# Mutations in an antibody Fv against a Neptuniibacter nucleotidyltransferase domain protein

The target is a nucleotidyltransferase domain-containing protein from Neptuniibacter, and the binder is an antibody Fv.

Target sequence: MTNQQLAKQLGINTATLLDLQQILSTHLSSKNIVNAFGSRSRGNAKKFSDLDLCITGDSLSYTQLAKIKEELSESDIPIFVEVTQETDLSDSFKQAIKEDFINIPF

Starting design: VH: QVQLKESGPGLVAPSQSLSITCTVSGFSLTSYPVNWIRQPPGKGLEWLGMILQKDKTLYNSALKSRLSITKDNSKSQVFLKMNSLQTDDTARYYCARELELLYYITYFDYWGQGTLVTVSA VL: DIQMTQTTSSLSASLGDRVTISCRASHDIDLYLNWYQQKPDGTLKLLIYYSSKLHSGVPSRFSGSGSGTDYSLTISNLEQEDVATYFCQQSLDYVLTFGGGTKLEIK

Folding the sequences together gives this model.
Amino acid sequence: MTNQQLAKQLGINTATLLDLQQILSTHLSSKNIVNAFGSRSRGNAKKFSDLDLCITGDSLSYTQLAKIKEELSESDIPIFVEVTQETDLSDSFKQAIKEDFINIPF
Amino acid sequence: QVQLKESGPGLVAPSQSLSITCTVSGFSLTSYPVNWIRQPPGKGLEWLGMILQKDKTLYNSALKSRLSITKDNSKSQVFLKMNSLQTDDTARYYCARELELLYYITYFDYWGQGTLVTVSA
Amino acid sequence: DIQMTQTTSSLSASLGDRVTISCRASHDIDLYLNWYQQKPDGTLKLLIYYSSKLHSGVPSRFSGSGSGTDYSLTISNLEQEDVATYFCQQSLDYVLTFGGGTKLEIK
């Protein structure tokens, strides 16, 4: 899936996707995978709906996760990006969101 | 009943800062984005920026370095600040509520009456 | 940014006429286009959203059409209260832009 196709799927512009990918690449390693879920992955969002992300792979410390959230909040990304990591989620919630997963390469 | 009302200084000297308040009623600022739009005399509408429900802001690219939009949800007020005013910033300034529908459809469903700001030496 | 152009800046017509106001986008905006009416006292209201959807309470003599880069607003059976300036606005992008406006007057 190209960046253009991914941006269209998520209902965001290509510049927003590139900014997101840059922030993710600064803080995450090749042992991490990031997936979008929720209304933007299902294609039934509103223009300003949150972008929900789930980080899997190597576990992040509280400080590492806080730095990612802070940089997203301070960026020019025009929507709220909610970040969770898989190890912090209940098993039932993990199963509920897996169907929606769309990979965001970085 | 949904209402928005702008309140501004009227007359401002060049190089000074503009502060305008949009007071809203009939809805919560935690539920709707609010936008700022201006219209110079005899000219068209220019979108200035917006503030989202969760305080994210977006600005007109040409004006971004001079603009700041903030809000106070408890007072139902949205604030526009513009620095380094010039005479061509003379305009009627409006605030407008944005309605969001599914499939990324948005529009301004309620507008304030606007407040005239004149930038003159 | 997406540029919106309304080539006709002013238009005169008679009561009962049918008028069409044109709007062109610099990029395909995929029907994400709204029309606003500004009365002479400066008050603004929404007429049409998503190219052709009539907003609640707007008279049915107003209609919108178009696709891609070319859009229009049509007013049939022109009435005195339709004296106003009409603006198109794209809502595809997060950065919003308006056309320059078309002022409608009655002869």
């Amino acid at each position: 899936m190209t960046n253009q196709q991914l941006a269209k799927q998520l209902g965001i512009n290509t510049a927003t996707l590139l900014d997101l990918q840059q922030i993710l690449s600064t803080h995450l390693s090749s042992k991490n995978i990031v997936n979008a879920f929720g209304s933007r992955s299902r294609g039934n969002a509103k223009k300003f709906s949150d972008l929900d992300l789930c980080i899997t792979g190597d576990s992040l410390s509280y400080t590492q996760l806080a730095k990612i959230k802070e940089e997203l909040s301070e960026s020019d990304i025009p929507i709220f990006v909610e970040v969770t990591q898989e190890t912090d989620l209940s098993d039932s919630f993990k199963q509920a969101i897996k169907e929606d997963f769309i990979n965001i390469p970085f | 009943q949904v209402q928005l009302k702008e309140s501004g200084p009227g007359l401002v000297a060049p190089s000074q800062s503009l502060s305008i308040t949009c007071t809203v009623s009939g809805f919560s600022l935690t539920s709707y984005p609010v936008n700022w739009i201006r219209q110079p005399p005899g000219k068209g509408l220019e979108w200035l920026g917006m503030i989202l429900q969760k305080d994210k802001t977006l600005y007109n690219s040409a004006l971004k370095s001079r603009l700041s939009i903030t809000k106070d949800n408890s007072k139902s007020q949205v604030f526009l600040k513009m620095n380094s005013l010039q005479t061509d910033d003379t305009a009627r300034y409006y605030c407008a509520r944005e309605l969001e529908l599914l499939y990324y459809i948005t529009y301004f469903d309620y507008w304030g009456q606007g407040t005239l700001v004149t930038v003159s030496a | 940014d997406i540029q919106m152009t309304q080539t006709t800046s002013s238009l005169s017509a008679s009561l009962g006429d049918r008028v069409t106001i044109s709007c062109r986008a610099s990029h395909d905006i995929d029907l994400y286009l709204n029309w606003y009416q500004q009365k002479p006292d400066g008050t603004l209201k929404l007429l049409i959203y998503y190219s052709s959807k009539l907003h609640s309470g707007v008279p049915s003599r107003f209609s919108g059409s178009g696709s891609g880069t070319d859009y229009s607003l049509t007013i049939s059976n022109l009435e005195q209260e339709d004296v106003a300036t009409y603006f198109c606005q794209q809502s595809l992008d997060y950065v919003l832009t308006f056309g320059g406006g078309t002022k409608l007057e009655i002869k």

The site consists mostly of loops. One target stretch, N44 to D50, presents the basic K46 and K47, the aromatic F48 and the acidic D50. Another, S73 to F80, offers exposed backbone and the nonpolar rings of P78 and F80.

Binder residues are labelled heavy or light, and unlabelled residues belong to the target. Numbering is sequential along each chain and follows no antibody scheme. All structures and binding outcomes here come from computational prediction, with no experimental measurement. Each variant is compared with the baseline, the best design up to that point.

## 1. Heavy L58->F + light S91->Y

This pair comes out far behind the starting design in the prediction. Originally, heavy L58 in CDR-H2 rests against P78, and the backbone of light S91 in CDR-L3 hydrogen-bonds to K47. The variant cannot be placed reliably on the target. Both mutations introduce larger, aromatic side chains, so crowding is plausible, but their effects cannot be separated.

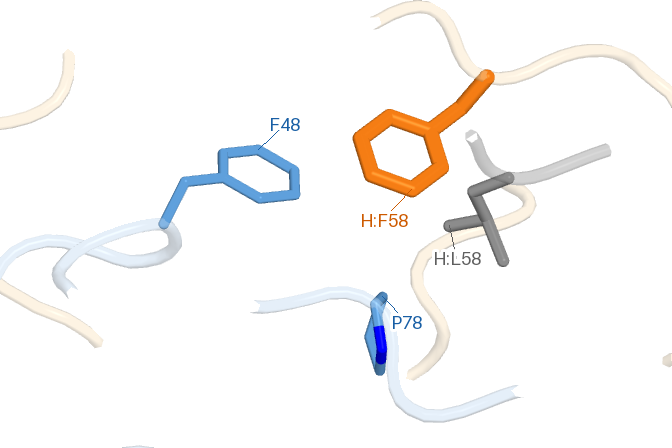
Heavy L58->F near target F48 and P78, with the old side chain in gray, the new one in orange and target residues in blue. Here and below, any dashes link polar atoms that lie close in one sampled model; some don't hold up in repeat predictions, and the text doesn't count them.

## 2. Heavy L102->E

The mutation is predicted to improve binding and enters the baseline. In CDR-H3, heavy L102 only grazes N44, A45 and K46, and the glutamate just brushes K46. Elsewhere, heavy K54 gains a salt bridge with E82 and heavy K56 a hydrogen bond to the L72 backbone, while heavy Y103 loses its contacts with N44 and A45. An acid may suit this lysine-rich neighborhood better than a poorly packed leucine, even without a salt bridge of its own.

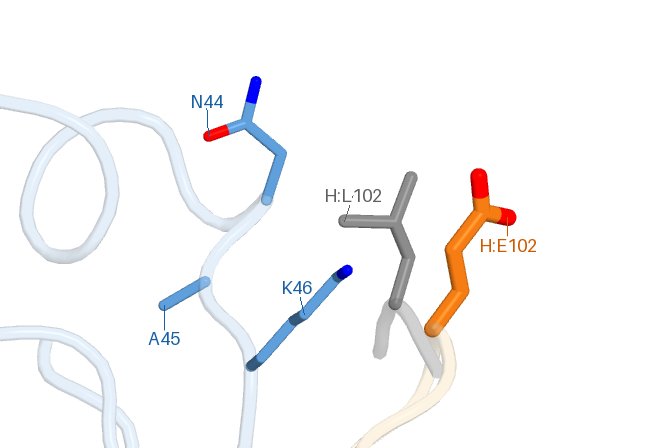
Heavy L102->E beside target N44, A45 and K46.

## 3. Heavy L58->F + heavy Y104->F

This variant underperforms the new baseline in silico and is dropped. Heavy F58 still contacts P78. Heavy F104 keeps the tyrosine's packing against A45, K46 and K47, adding contact with G11 and a backbone hydrogen bond with A45. However, heavy K54 leaves F80, and heavy K56 loses its bonds to the L72 and S73 backbone. A ring at heavy position 58 may unsettle CDR-H2, which would also fit variant 1, though neither variant isolates it.

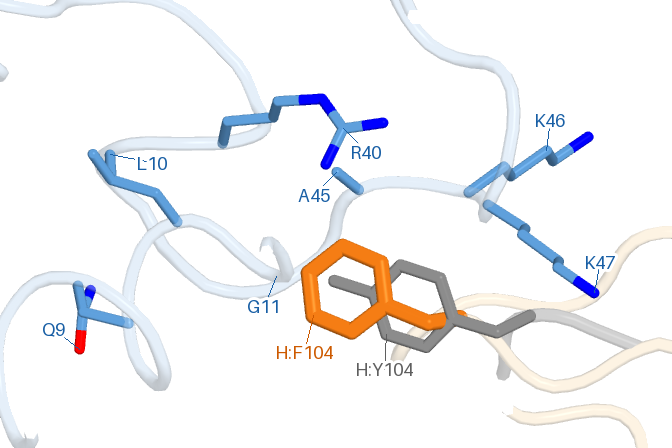
Heavy Y104->F with target G11, A45, K46 and K47.

## 4. Heavy D55->G + heavy L58->V

Together these mutations are predicted to impair binding severely, and the baseline stands. Heavy D55 has no stable target contact beforehand, while heavy L58 lies against P78. The variant yields no dependable complex. Glycine might make CDR-H2 too flexible, but this pair alone cannot distinguish that from an effect of the shorter valine.

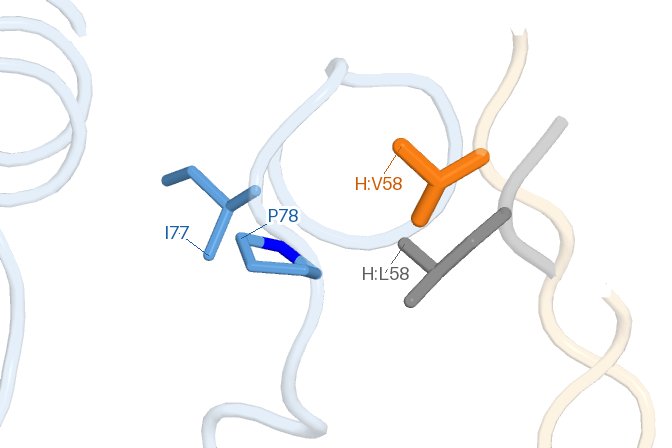
Heavy L58->V next to target I77 and P78.

## 5. Heavy K54->R + heavy L58->V

The variant comes out ahead in the prediction, and both mutations are carried forward. Like the lysine, heavy R54 forms salt bridges with D50 and E82 and lies against F80. Heavy V58 retains the contact with P78. Arginine's broad, flat charged group may fit this acidic and aromatic patch better, but the unchanged contacts do not explain the gain. Since valine is tolerated here, the glycine becomes the likelier cause of the loss in variant 4.

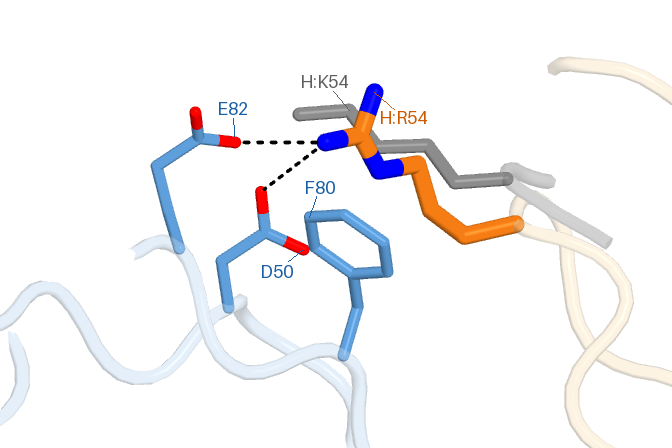
Heavy K54->R with target D50, F80 and E82.

## 6. Heavy L52->E + light Y94->K

In silico, this pair underperforms by a wide margin and is discarded. In the baseline, heavy L52 contacts F48, while light Y94 spans K47, F48, P78 and I79. No trustworthy binding geometry emerges for the variant. Both mutations bring charge to a largely nonpolar contact, which is probably costly, and the new lysine may also repel K47.

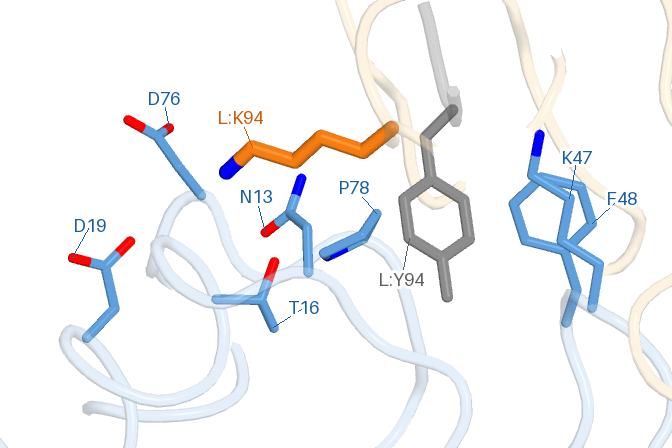
Light Y94->K among target residues including N13, K47, F48 and P78.

## 7. Heavy R54->I

This single mutation is predicted to impair binding greatly and is not kept. Isoleucine preserves the contact with F80 but cannot form the salt bridges to D50 and E82. Heavy K56 also loses L72 and I79, and new light-chain contacts with K8 and N13 do not compensate. Nonpolar packing alone thus appears insufficient at heavy position 54, where the target's acids favor a positive charge.

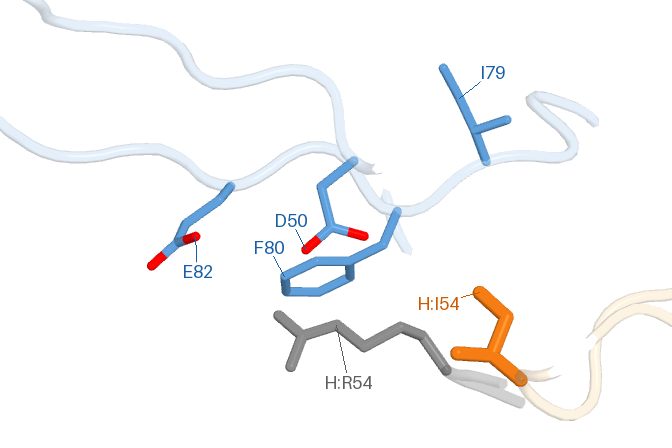
Heavy R54->I with target D50, I79, F80 and E82.

## 8. Heavy E100->F + heavy Y104->I

The prediction puts this variant far behind, leaving the baseline unchanged. Heavy E100 lies against K46 and F48 and hydrogen-bonds to the F48 backbone, while heavy Y104 covers G11 and A45 to K47. After mutation, the Fv's placement is uncertain. Phenylalanine cannot replace the glutamate's hydrogen bond, which may matter, although the branched isoleucine could also contribute.

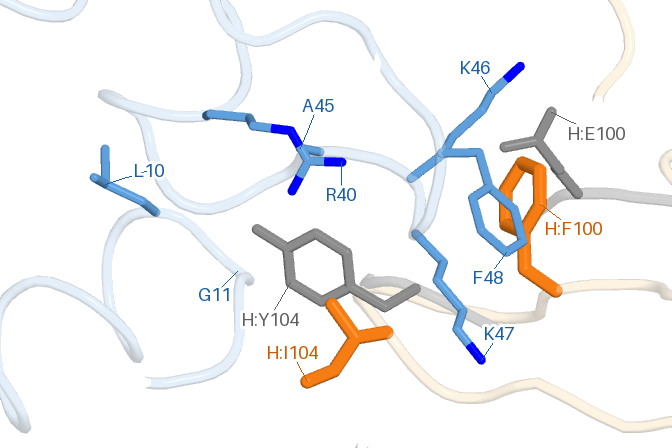
Heavy E100->F + heavy Y104->I around target G11 and A45 to F48.

## 9. Heavy K56->L + heavy Y104->G

This combination underperforms in silico and is set aside. Heavy K56 hydrogen-bonds to the backbone of L72, S73, S75 and I77, as suits an ammonium group among carbonyl oxygens. Leucine retains only a contact with I79. Heavy G104 makes a backbone hydrogen bond with A45 but gives up the tyrosine's packing, and heavy R54 loses its bridge to E82. Either mutation could account for the decline.

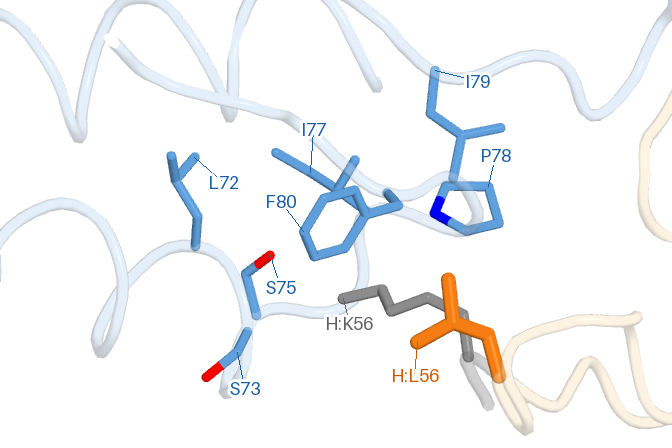
Heavy K56->L with target residues including L72, S73, S75, I77 and I79.

## 10. Heavy E98->F + light D93->Q

These mutations are predicted to impair binding sharply, and neither is retained. In the baseline, heavy E98 touches F48 and the light D93 backbone hydrogen-bonds to K47. The variant has no reliable docked structure. A rigid ring may not fit beside F48, or CDR-L3 may depend on its aspartate.

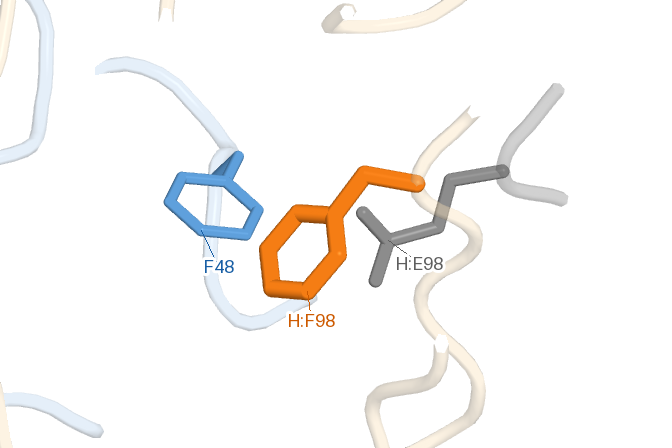
Heavy E98->F beside target F48.

## 11. Heavy L52->R + heavy R54->K

The pair falls far behind in the prediction and is rejected. The complex is too uncertain to show what becomes of the heavy L52 contact with F48 or the heavy R54 salt bridges. Lysine at heavy position 54 made those bridges in an earlier baseline, so suspicion falls mainly on heavy R52. Together with variant 6, this suggests that heavy position 52 tolerates neither charge against F48.

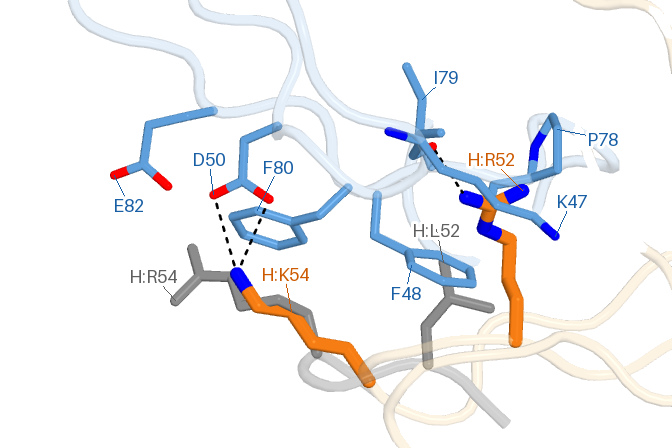
Heavy L52->R + heavy R54->K near target F48, D50, P78, F80 and E82.

## 12. Light D93->A

Alanine here underperforms heavily in silico, so the aspartate stays. Light D93 bonds to K47 through its backbone, which alanine could in principle do too, yet the variant finds no convincing position on the target. The side chain therefore seems to matter, perhaps by shaping CDR-L3 or by offering a polar partner to nearby N13.

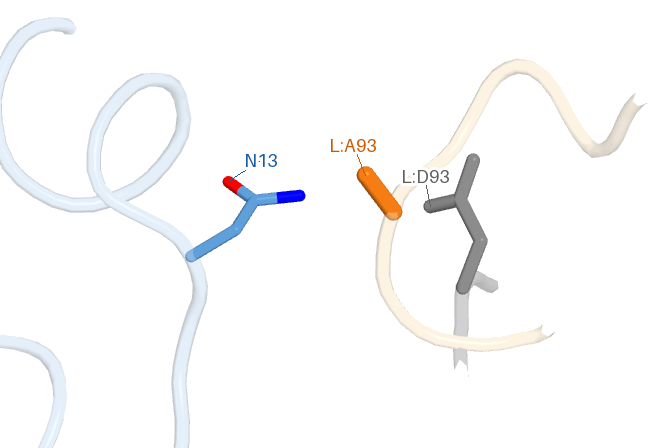
Light D93->A near target N13.

## 13. Light D93->F

Phenylalanine also comes out far behind in the prediction and is not adopted. This time the backbone hydrogen bond to K47 survives, so the contacts leave the loss unexplained. With both a small and a large nonpolar replacement disfavored, the aspartate's charge or polarity seems more important than size alone.

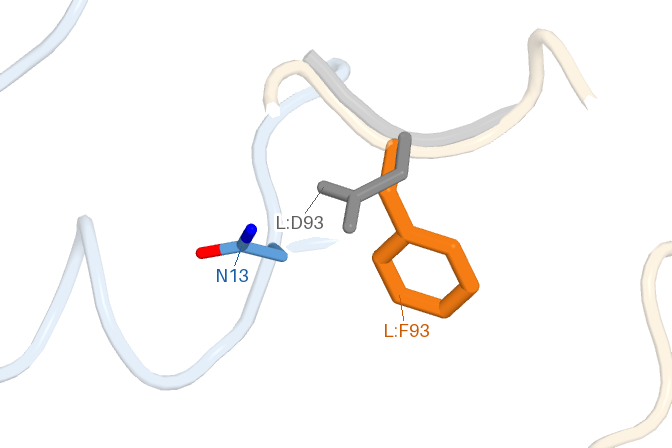
Light D93->F near target N13.

## 14. Heavy E98->L + heavy Y104->L

This variant outperforms the baseline in silico and replaces it. Heavy L98 contacts F48 as the glutamate did, plausibly at a lower cost because no charge has to shed water. Heavy L104 keeps G11, A45 and K47, loses K46 and adds a backbone hydrogen bond with A45. That bond also appears in variants 3 and 9, so it does not guarantee a gain.

Among other shifts, heavy L52 reaches P78 and heavy K56 settles against S73 and I77, while heavy R54 loses its bridge to E82. Neither leucine can be credited alone.

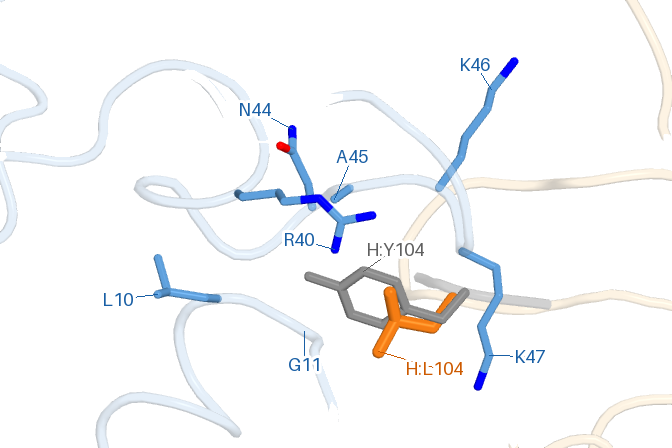
Heavy Y104->L with target residues including G11, A45, K46 and K47.

## 15. Heavy L101->F + heavy Y103->S

These mutations are predicted to impair binding strongly and are left out. Heavy L101 only skims A45 to K47, and phenylalanine merely skims K46. Heavy Y103 rests on G43 and N44 and shares a backbone hydrogen bond with A45, whereas serine makes no lasting contact. Neighboring heavy L104 also stops packing against A45. Loss of the tyrosine is the likelier cause, though it is not tested separately.

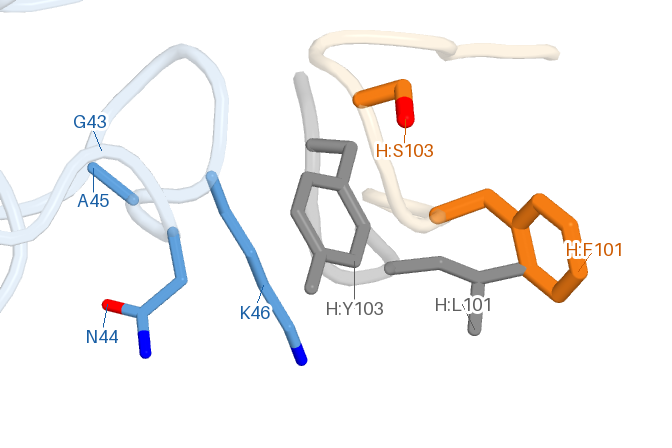
Heavy L101->F + heavy Y103->S along target G43, N44, A45 and K46.

## 16. Light D30->E

The variant comes out about level in the prediction, and the baseline is retained. Light D30 in CDR-L1 scarcely reaches K8, while the longer glutamate forms a salt bridge with it. At the rim of the interface, competition from water and the cost of ordering flexible side chains may cancel the benefit.

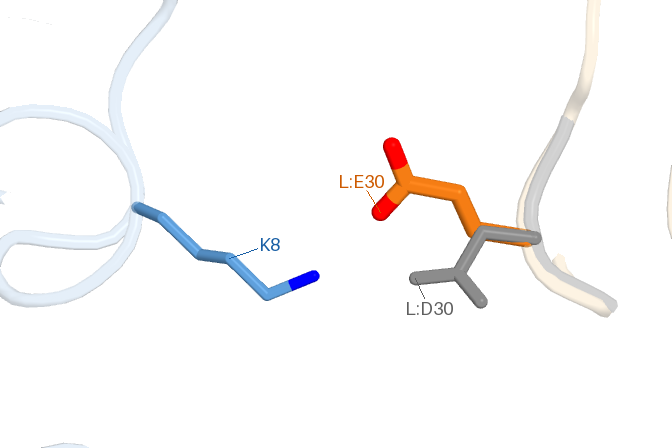
Light D30->E beside target K8.

## Final design

Variant 14 is the best design overall and comes out far ahead of the start in the prediction, with a confidently modelled interface. It carries heavy K54->R + heavy L58->V + heavy E98->L + heavy L102->E + heavy Y104->L, and its light chain is unchanged.

Final sequence: VH: QVQLKESGPGLVAPSQSLSITCTVSGFSLTSYPVNWIRQPPGKGLEWLGMILQRDKTVYNSALKSRLSITKDNSKSQVFLKMNSLQTDDTARYYCARLLELEYLITYFDYWGQGTLVTVSA VL: DIQMTQTTSSLSASLGDRVTISCRASHDIDLYLNWYQQKPDGTLKLLIYYSSKLHSGVPSRFSGSGSGTDYSLTISNLEQEDVATYFCQQSLDYVLTFGGGTKLEIK

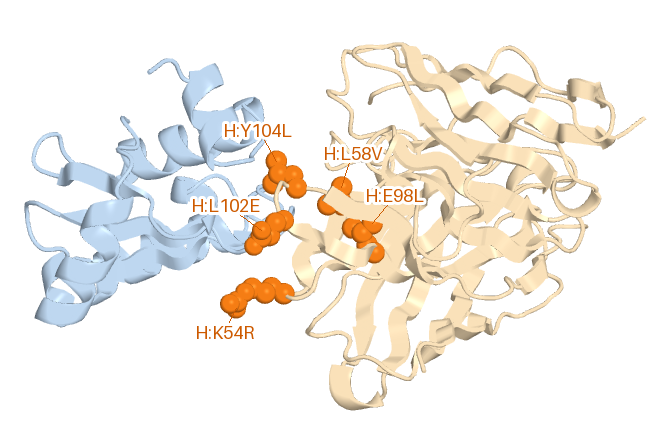
The final complex, with the target in pale blue, the binder in pale orange and side chains that differ from the start as orange spheres.

## What this target wants from a binder

The predictions favor largely nonpolar surroundings for F48, supplied by heavy M50, heavy L52, heavy L98 and light Y94, with heavy E100 hydrogen-bonding to its backbone. They also favor positive charge in CDR-H2: heavy R54 against D50 and F80, and heavy K56 among the backbone carbonyls from L72 to I77.

Along G43 to K47, the preferred CDR-H3 combines an acid at heavy position 102, tyrosine at 103 and leucine at 104. CDR-L3 holds K47 through its backbone, and the predictions favor keeping light D93, which hydrogen-bonds to N13 in the final model.

The clearest changes to avoid are nonpolar replacements of heavy R54 or light D93. Paired mutations argue less directly against charge at heavy 52 or light 94, aromatic rings at heavy 58, 98 or 100, glycine at heavy 55, and a small side chain at heavy 103 or 104. An added contact, such as the peripheral salt bridge to K8, need not improve predicted binding.